Side-chain substitutions in a minibinder against an Oligoflexus I36 protein

The target was a protein of peptidase inhibitor family I36 from Oligoflexus, and the sequence used may represent only one domain of it. All structures and binding outcomes described here were computed, and none was measured.

Target sequence: MKRFFLLIFLAQPALSAECLYYKEPNRGGTVLEQKANQNADYNLASGWGDQVSSVWVKDGYYAVLFEHPGFRGSNTVYVYGSGLSFAKNVWQRTGGSTVNGGTSFNLDRFGLDNLISATLCLKE

Starting sequence of the 84-residue minibinder: QNMAGLVSREQRAELKSLLFIIANPDLSLEEAREIAAEIREAVPGMPAVDRYADELASLYRTGRNSRANVRAVVARMKKKFLGE

In silico complex, binder last:
């Protein structure tokens, strides 16, 4: 008699959005999904303003991180799924971590930990 | 004529994000004026960009800022400066 090997798969939630926002560094804590090229969520949803500590961006996409609601201020950071980032007039290679076909960024490296209130997610 | 080759990767990302924002139907007049000013700064020293930014600001100033009118200007800018 052949024994059936019972393989128990724990279904993991599939995150399909191109930009993911996390309340803790290193993609920790609860997550907010933003699909690219949509008008929603450029003012962060209720309970997410000034709460984001890390961002993951899919390769081929970029996120735009605003300190204030309504797309205000010169303190805007662009983060790419390829691992590039810039603030206005300065390109940087950040200490982002390439993972799952994109790049994760801790916002404290931009001085934005728990400070962003609006985001865009756009295809390159 | 297509000017996308004159726009750097950084300028492309800034211009594309600003065009996405100004196409938002919920912008106030003050917000739209600020975005139009940022469009000029995204590609400094390019008079063609300045003329389109002025056109966008004028739509809001004169109350001609229908969604269709704004998006028509945005579409022309995408084609001319982003190769879209």
């Amino acid at each position: 008699m052949k024994r059936f090997f019972l393989l128990i798969f724990l279904a993991q939630p599939a995150l399909s959005a191109e930009c993911l926002y996390y309340k803790e560094p290193n993609r920790g804590g609860t997550v907010l999904e933003q699909k690219a090229n949509q008008n929603a969520d450029y003012n962060l949803a209720s309970g997410w303003g000034d709460q984001v500590s890390s961002v993951w961006v899919k390769d081929g996409y970029y996120a735009v991180l605003f300190e204030h609601p309504g797309f205000r201020g010169s303190n805007t950071v662009y983060v790419y799924g390829s691992g590039l980032s810039f603030a206005k007039n300065v390109w940087q290679r950040t200490g982002g971590s390439t993972v799952n076909g994109g790049t994760s960024f801790n916002l404290d490296r931009f001085g934005l930990d728990n400070l962003i209130s609006a985001t865009l997610c756009l295809k390159e | 004529q297509n000017m996308a080759g004159l726009v750097s990767r950084e300028q492309r990302a800034e211009l594309k994000s600003l065009l996405f924002i100004i196409a938002n139907p919920d912008l106030s007049l003050e917000e739209a004026r600020e975005i139009a000013a940022e469009i000029r700064e995204a590609v400094p020293g390019m008079p063609a960009v300045d003329r389109y930014a002025d056109e966008l600001a004028s739509l809001y100033r004169t109350g001609r800022n229908s969604r269709a009118n704004v998006r028509a200007v945005v579409a022309r800018m995408k084609k001319k400066f982003l190769g879209e």

The target's site combined strands, which presented Tyr62, Val64, Phe66, Tyr78, Tyr80, Phe86, Leu120 and Leu122, with loops bearing Asn37 to Asn39, Tyr42, Phe71, Arg72 and Glu124. The starting binder approached it mainly through helix 1, with a smaller contribution from helix 2. Each variant carried one or two binder substitutions and was compared with the parent sequence, meaning the best design up to that point.

(1) A13R and I21A altered two helix 1 residues. Ala13 had lain against the target's Tyr62, Tyr78 and Phe86, and Ile21 against its Phe66, Phe71 and Leu120. Computed binding went down sharply, and no reliable bound arrangement emerged. Arginine may have crowded the aromatic rings, or alanine may have left a hydrophobic hollow unfilled; the two effects could not be separated.

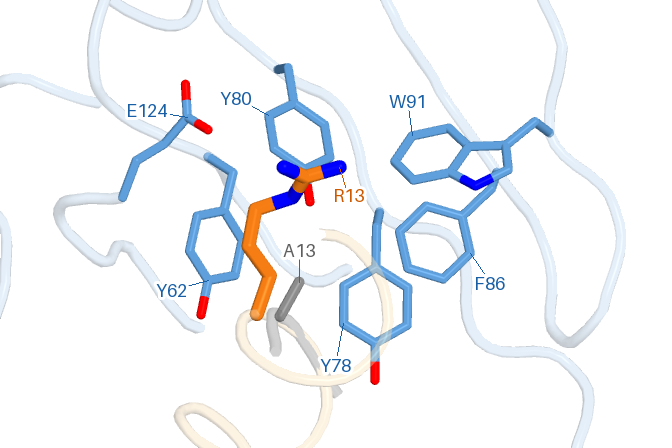
A13R laid onto the parent's pose near target Tyr62, Tyr78 and Phe86, with the old side chain gray, the new one orange and target residues blue. Each close-up shows one of several predicted models, with close polar atoms joined by dashes; a bond that most other predictions lack is treated as absent in the text.

(2) E10F and A13H introduced two rings into helix 1, where Glu10 had rested on target Phe86 and Trp91, and Ala13 on Tyr62, Tyr78 and Phe86. Predicted affinity was essentially unchanged, and the parent sequence was kept. Phe10 added target Tyr78 to its neighbours, while His13 shifted toward Tyr80 and Glu124 and hydrogen-bonded to Tyr80. The binder's Arg9 lost its packing on that tyrosine, so gains and losses may have cancelled.

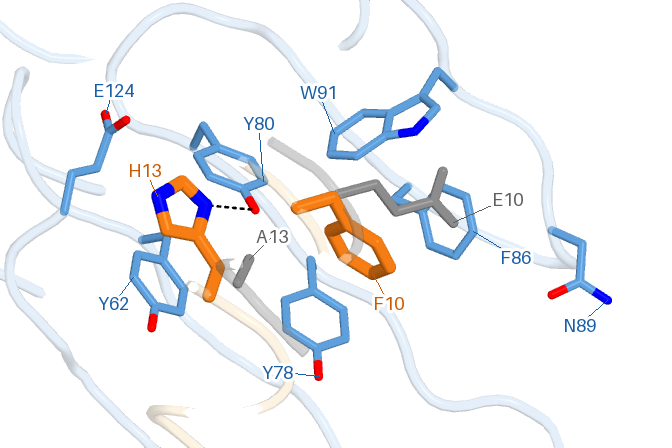
A13H and E10F with target Tyr62, Tyr78, Tyr80, Phe86, Trp91 and Glu124.

(3) I35M replaced a helix 2 residue that packed against target Phe71. Computed binding held about level, and the substitution was dropped. Met35 found no lasting partner, but binder Lys16 gained a hydrogen bond to the target's Glu124 backbone, and binder Glu34 paired with its Arg72. The Phe71 contact was apparently either minor or compensated.

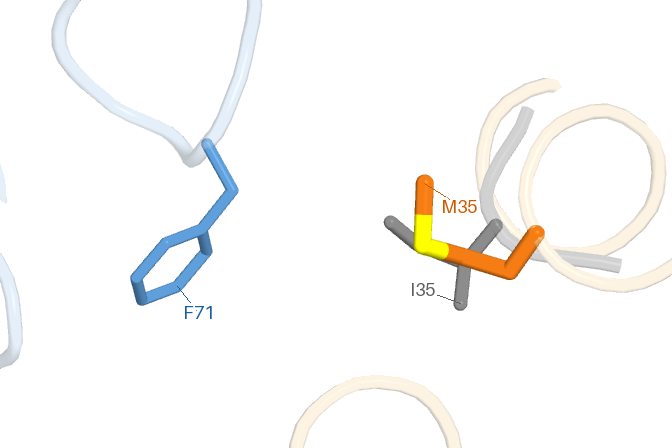
I35M beside target Phe71.

(4) S17N and N24T both lay in helix 1. Ser17 had hydrogen-bonded to target Tyr78, whereas Asn24 only grazed target Tyr42. The pair was predicted to impair binding severely, and the binder could not be placed with confidence. Fitting a larger polar group at position 17 was a plausible difficulty, although Thr24 could also have contributed.

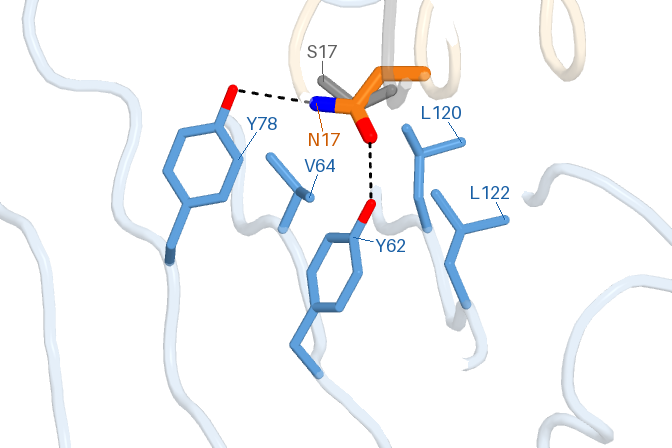
S17N among target Tyr62, Val64, Tyr78, Leu120 and Leu122.

(5) S17L alone exchanged the hydroxyl bonded to target Tyr78 for a branched hydrocarbon. Predicted affinity decreased steeply, again without a dependable model of the complex. Leucine suited the hydrophobic surroundings chemically, so its bulk or the missing hydrogen bond was the likelier cause.

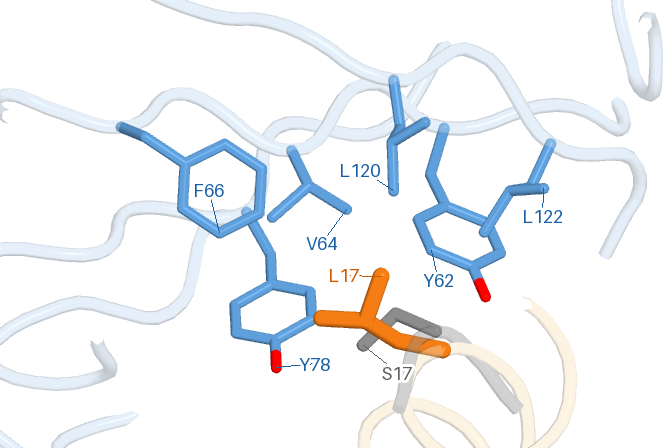
S17L with target Tyr62, Val64, Phe66, Tyr78, Leu120 and Leu122.

(6) E14R and E34Q removed two acidic groups. Glu14, in helix 1, had packed on target Tyr78 and Phe86, while Glu34, in helix 2, had no persistent partner. Together they made little difference to computed binding and were not retained. Arg14 touched only Tyr78, and Gln34 remained free, suggesting that neither negative charge was essential.

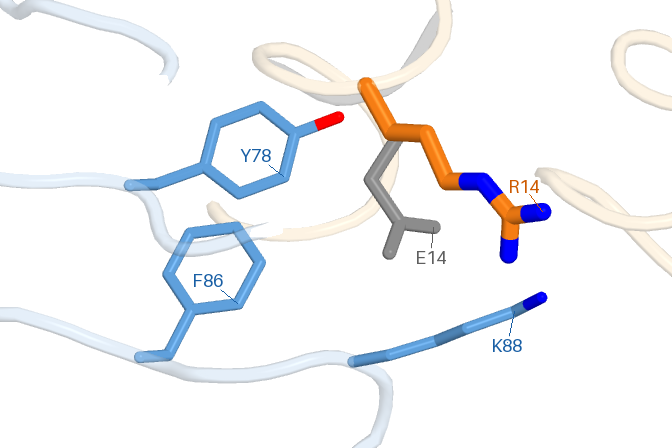
E14R near target Tyr78, Phe86 and Lys88.

(7) P25T changed a residue in the loop after helix 1 that had made no regular contact with the target. Computed binding went up, and this variant became the parent sequence. Thr25 hydrogen-bonded to the backbone of target Ala40. Binder Lys16 also reached the target's Glu124 backbone, while binder Ile21 left Phe66. Threonine offers hydrogen-bond donors that proline lacks, and it may also have freed the loop to settle against the target.

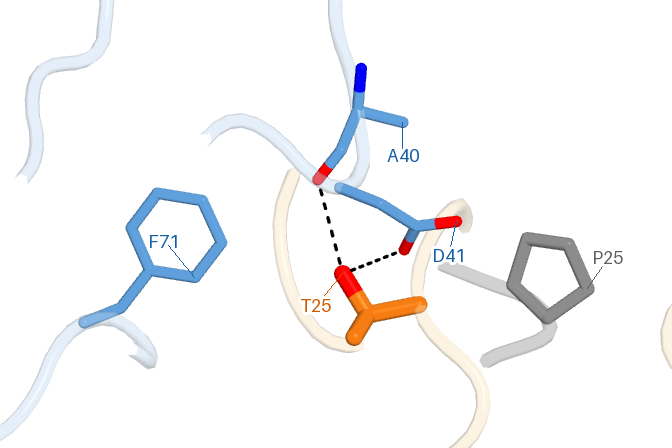
P25T with target Ala40, Asp41 and Phe71.

(8) F20L removed the helix 1 ring that lay on target Asn37, Leu120 and Leu122. A large decrease in predicted affinity followed. Of those partners Leu20 kept only Leu122, although it and binder Asn24 now touched target Asn39. Hydrophobicity alone seemed insufficient here, probably because leucine could not span the surface covered by the flat ring.

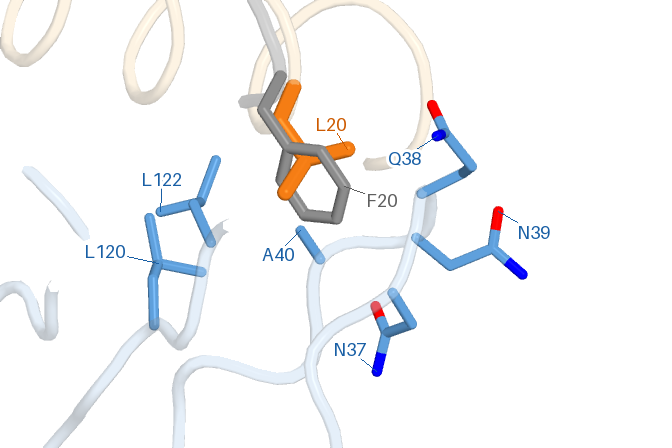
F20L with target Asn37 to Ala40, Leu120 and Leu122.

(9) F20M revisited that ring, together with N24D at a residue then resting on target Ala40. This combination was predicted to impair binding. Met20 touched target Asn37 through Ala40 and Leu122, Asp24 stayed on Ala40, and binder Lys16 lost its bond to the Glu124 backbone. Like leucine, methionine missed target Leu120, which may have mattered more than its new loop contacts, though the added charge could have shared responsibility.

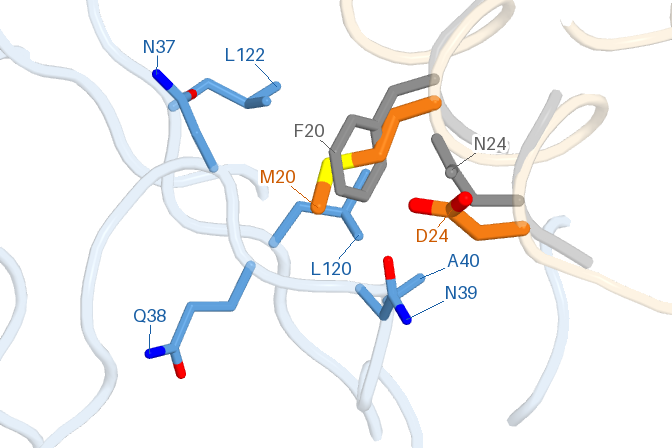
F20M and N24D with target Asn37 to Ala40, Leu120 and Leu122.

(10) K16S shortened a helix 1 side chain that hydrogen-bonded to the backbone of target Lys123 and Glu124. Computed binding went down. Ser16 merely brushed target Tyr62, and binder Arg9 lost a hydrogen bond to target Ser82. Serine was presumably too short to reach the end of the target chain as the lysine amine had.

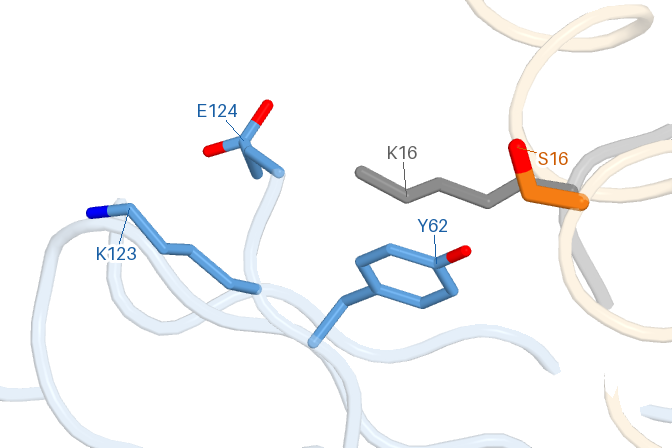
K16S near target Tyr62, Lys123 and Glu124.

(11) S17A and L18N changed adjacent helix 1 residues, of which Ser17 bonded to target Tyr78 and Leu18 had no stable target contact. Predicted affinity increased, and both were carried forward. Ala17 lightly touched target Tyr62, Val64, Tyr78, Leu120 and Leu122, while Asn18 remained unengaged. A small, helix-favoring methyl group plausibly suited this enclosure, although its contribution was not isolated. Since the hydrogen bond proved dispensable, bulk better explained the earlier result with leucine.

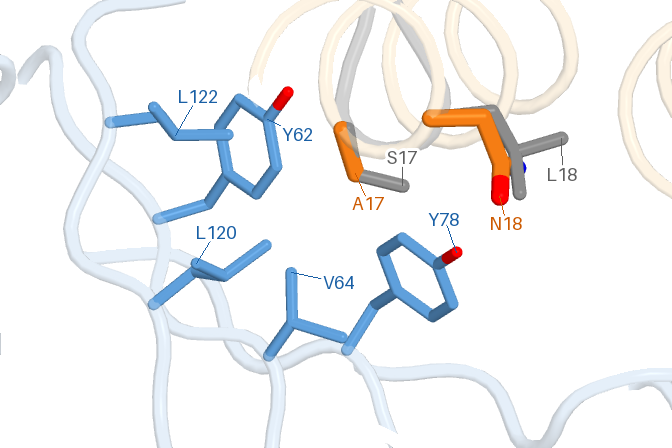
S17A and L18N with target Tyr62, Val64, Tyr78, Leu120 and Leu122.

(12) R12E reversed a helix 1 charge at the fringe of target Tyr62 and Glu124, and A17L enlarged the alanine lying lightly among Tyr62, Val64, Tyr78, Leu120 and Leu122. Computed binding went down drastically, leaving no credible docked structure. The result echoed S17L and was consistent with crowding at position 17, though repulsion between binder Glu12 and target Glu124 may have added to it.

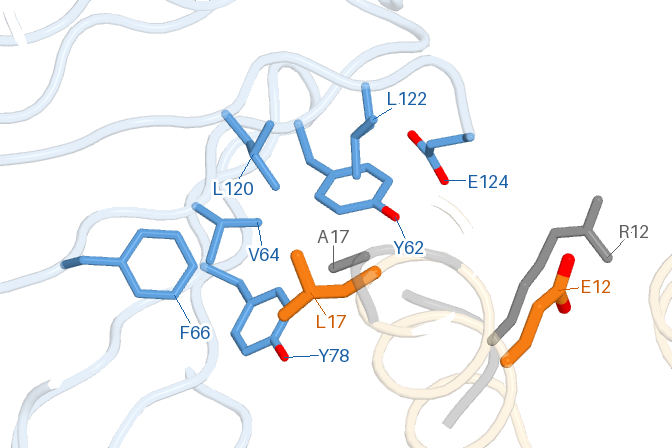
A17L and R12E with target Tyr62, Val64, Tyr78, Leu120, Leu122 and Glu124.

(13) E10I and I21F acted at opposite ends of the helix 1 contact face, where Glu10 met target Phe86 and Trp91, and Ile21 met Phe71 and Leu120. They were predicted to impair binding greatly. Ile10 retained only Phe86, and Phe21 gave up both former partners for target Tyr42. The ring may not have fitted the space isoleucine occupied, but either substitution could have been responsible.

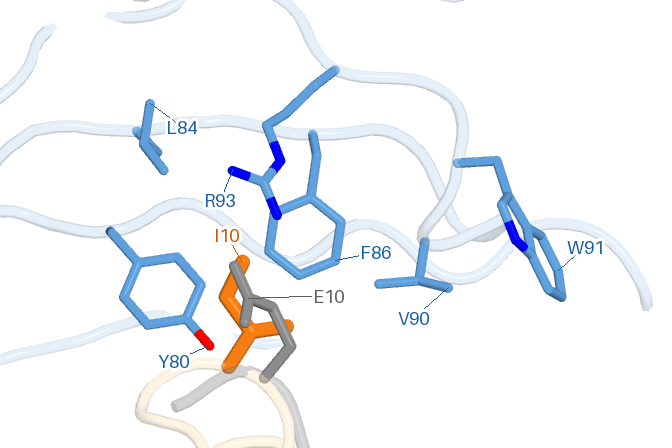
E10I with target Tyr80, Leu84, Phe86, Trp91 and Arg93.

(14) E14M replaced the helix 1 glutamate lying on target Tyr78 and Phe86. It was predicted to improve binding and entered the parent sequence. Met14 kept both contacts and extended to target Trp91, while binder Arg9 gained a backbone hydrogen bond with target Tyr80. A flexible, nonpolar chain probably matched these aromatic faces better than a carboxylate, which is costly to remove from water.

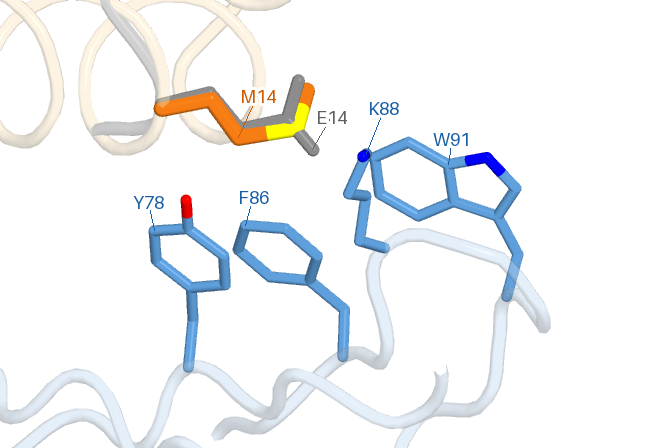
E14M with target Tyr78, Phe86, Lys88 and Trp91.

(15) E10S trimmed a helix 1 residue that packed on target Phe86 and Trp91 and, in this parent, formed a salt bridge with target Arg93. Predicted affinity scarcely moved, so glutamate stayed. Ser10 still touched both rings, and binder Phe20 gained target Asn39. The Arg93 bridge disappeared, as did one between binder Glu41 and target Lys88 and the new Arg9 bond to Tyr80, suggesting that these polar links contributed little overall.

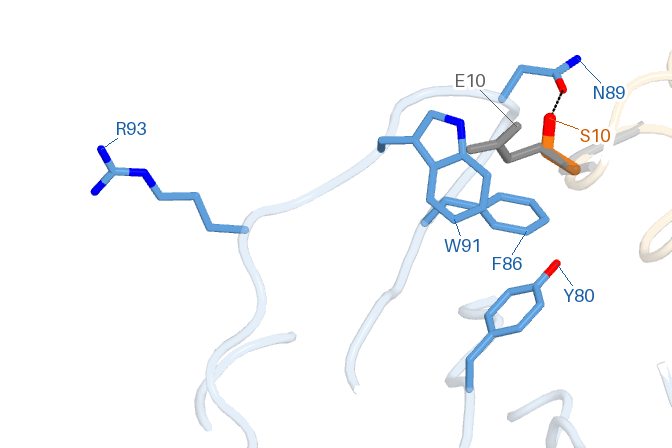
E10S near target Tyr80, Phe86, Trp91 and Arg93.

(16) A13G removed the helix 1 methyl group resting on target Tyr62, Tyr78 and Phe86, and E34R reversed a helix 2 charge that by now paired with target Arg72. Computed binding went up, and both substitutions were adopted. Gly13 preserved only the position's backbone hydrogen bond to Tyr62. Arg34 packed along Arg72 and hydrogen-bonded to the backbone of target Gly70 and Phe71. Binder Arg9 lost its contacts with Tyr80, and binder Glu10 left Trp91. The new grip on the loop, or an easier seating of helix 1, might have outweighed these losses, but neither substitution was tested alone.

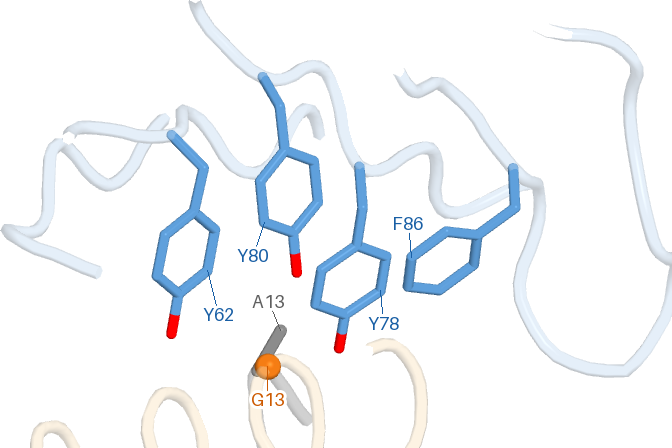
A13G with target Tyr62, Tyr78, Tyr80 and Phe86.

(17) G13Y and N24E changed two helix 1 residues, the glycine whose backbone bonded to target Tyr62 and an asparagine then without a steady partner. Predicted affinity decreased dramatically. Tyr13 kept that bond, packed on target Tyr62, Tyr80 and Glu124, and hydrogen-bonded to Glu124, while Glu24 skimmed target Asn39 and Tyr42. Binder Arg9 lost its hold on target Ser82 and Leu84, so the ring may have displaced it. Histidine had been tolerated at position 13, however, so size alone was an incomplete explanation, and Glu24 might also have been unfavorable.

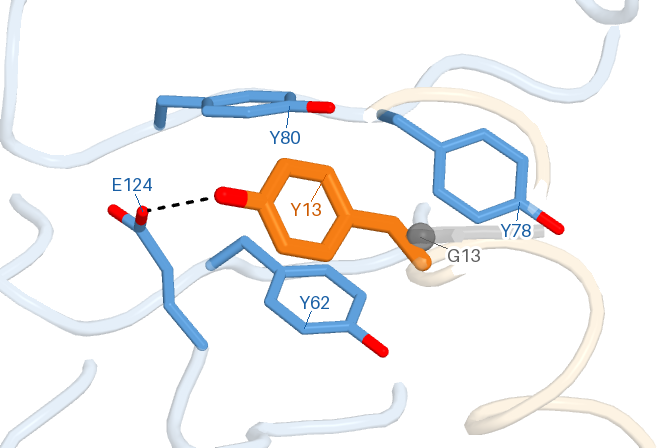
G13Y with target Tyr62, Tyr78, Tyr80 and Glu124.

The best design was therefore variant 16, which combined A13G, E14M, S17A, L18N, P25T and E34R. Its predicted binding was far better than that of the starting design, and its interface was modelled with confidence.

Final sequence: QNMAGLVSREQRGMLKANLFIIANTDLSLEEARRIAAEIREAVPGMPAVDRYADELASLYRTGRNSRANVRAVVARMKKKFLGE

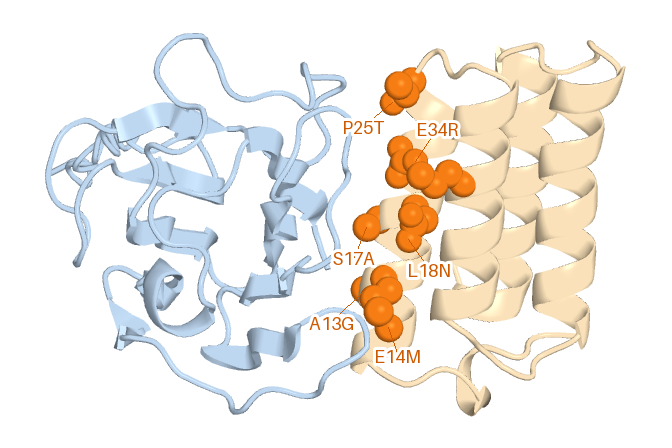
The final complex, with the target pale blue, the binder pale orange and side chains that differ from the start as orange spheres.

For this target, the predictions favored a helix with closely fitted nonpolar side chains. The clearest preferences were for binder Phe20 across target Asn37, Leu120 and Leu122, and for Met14 on target Tyr78 and Phe86. Position 17 was best kept small. Ile21 against target Phe71 and Leu120, and glycine at position 13 beside target Tyr62, were also favored, although the evidence came from paired substitutions. Position 10 accepted varied side chains.

Around this core, the models favored long, basic binder side chains able to reach the target's backbone: Lys16 at Lys123 and, less certainly, Arg34 at Gly70 and Phe71. Threonine was preferred to proline at position 25, where it finally rested on target Tyr42. Binder Arg9, with target Ser82, Leu84 and Glu124, and binder Glu38, with target Lys88, completed the interface but were never varied. The predictions argued against bulk at position 17, replacing the ring at 20 with an aliphatic chain, and shortening Lys16. More tentatively, they disfavored arginine or tyrosine at 13, resizing Ile21, and an acidic residue at 24.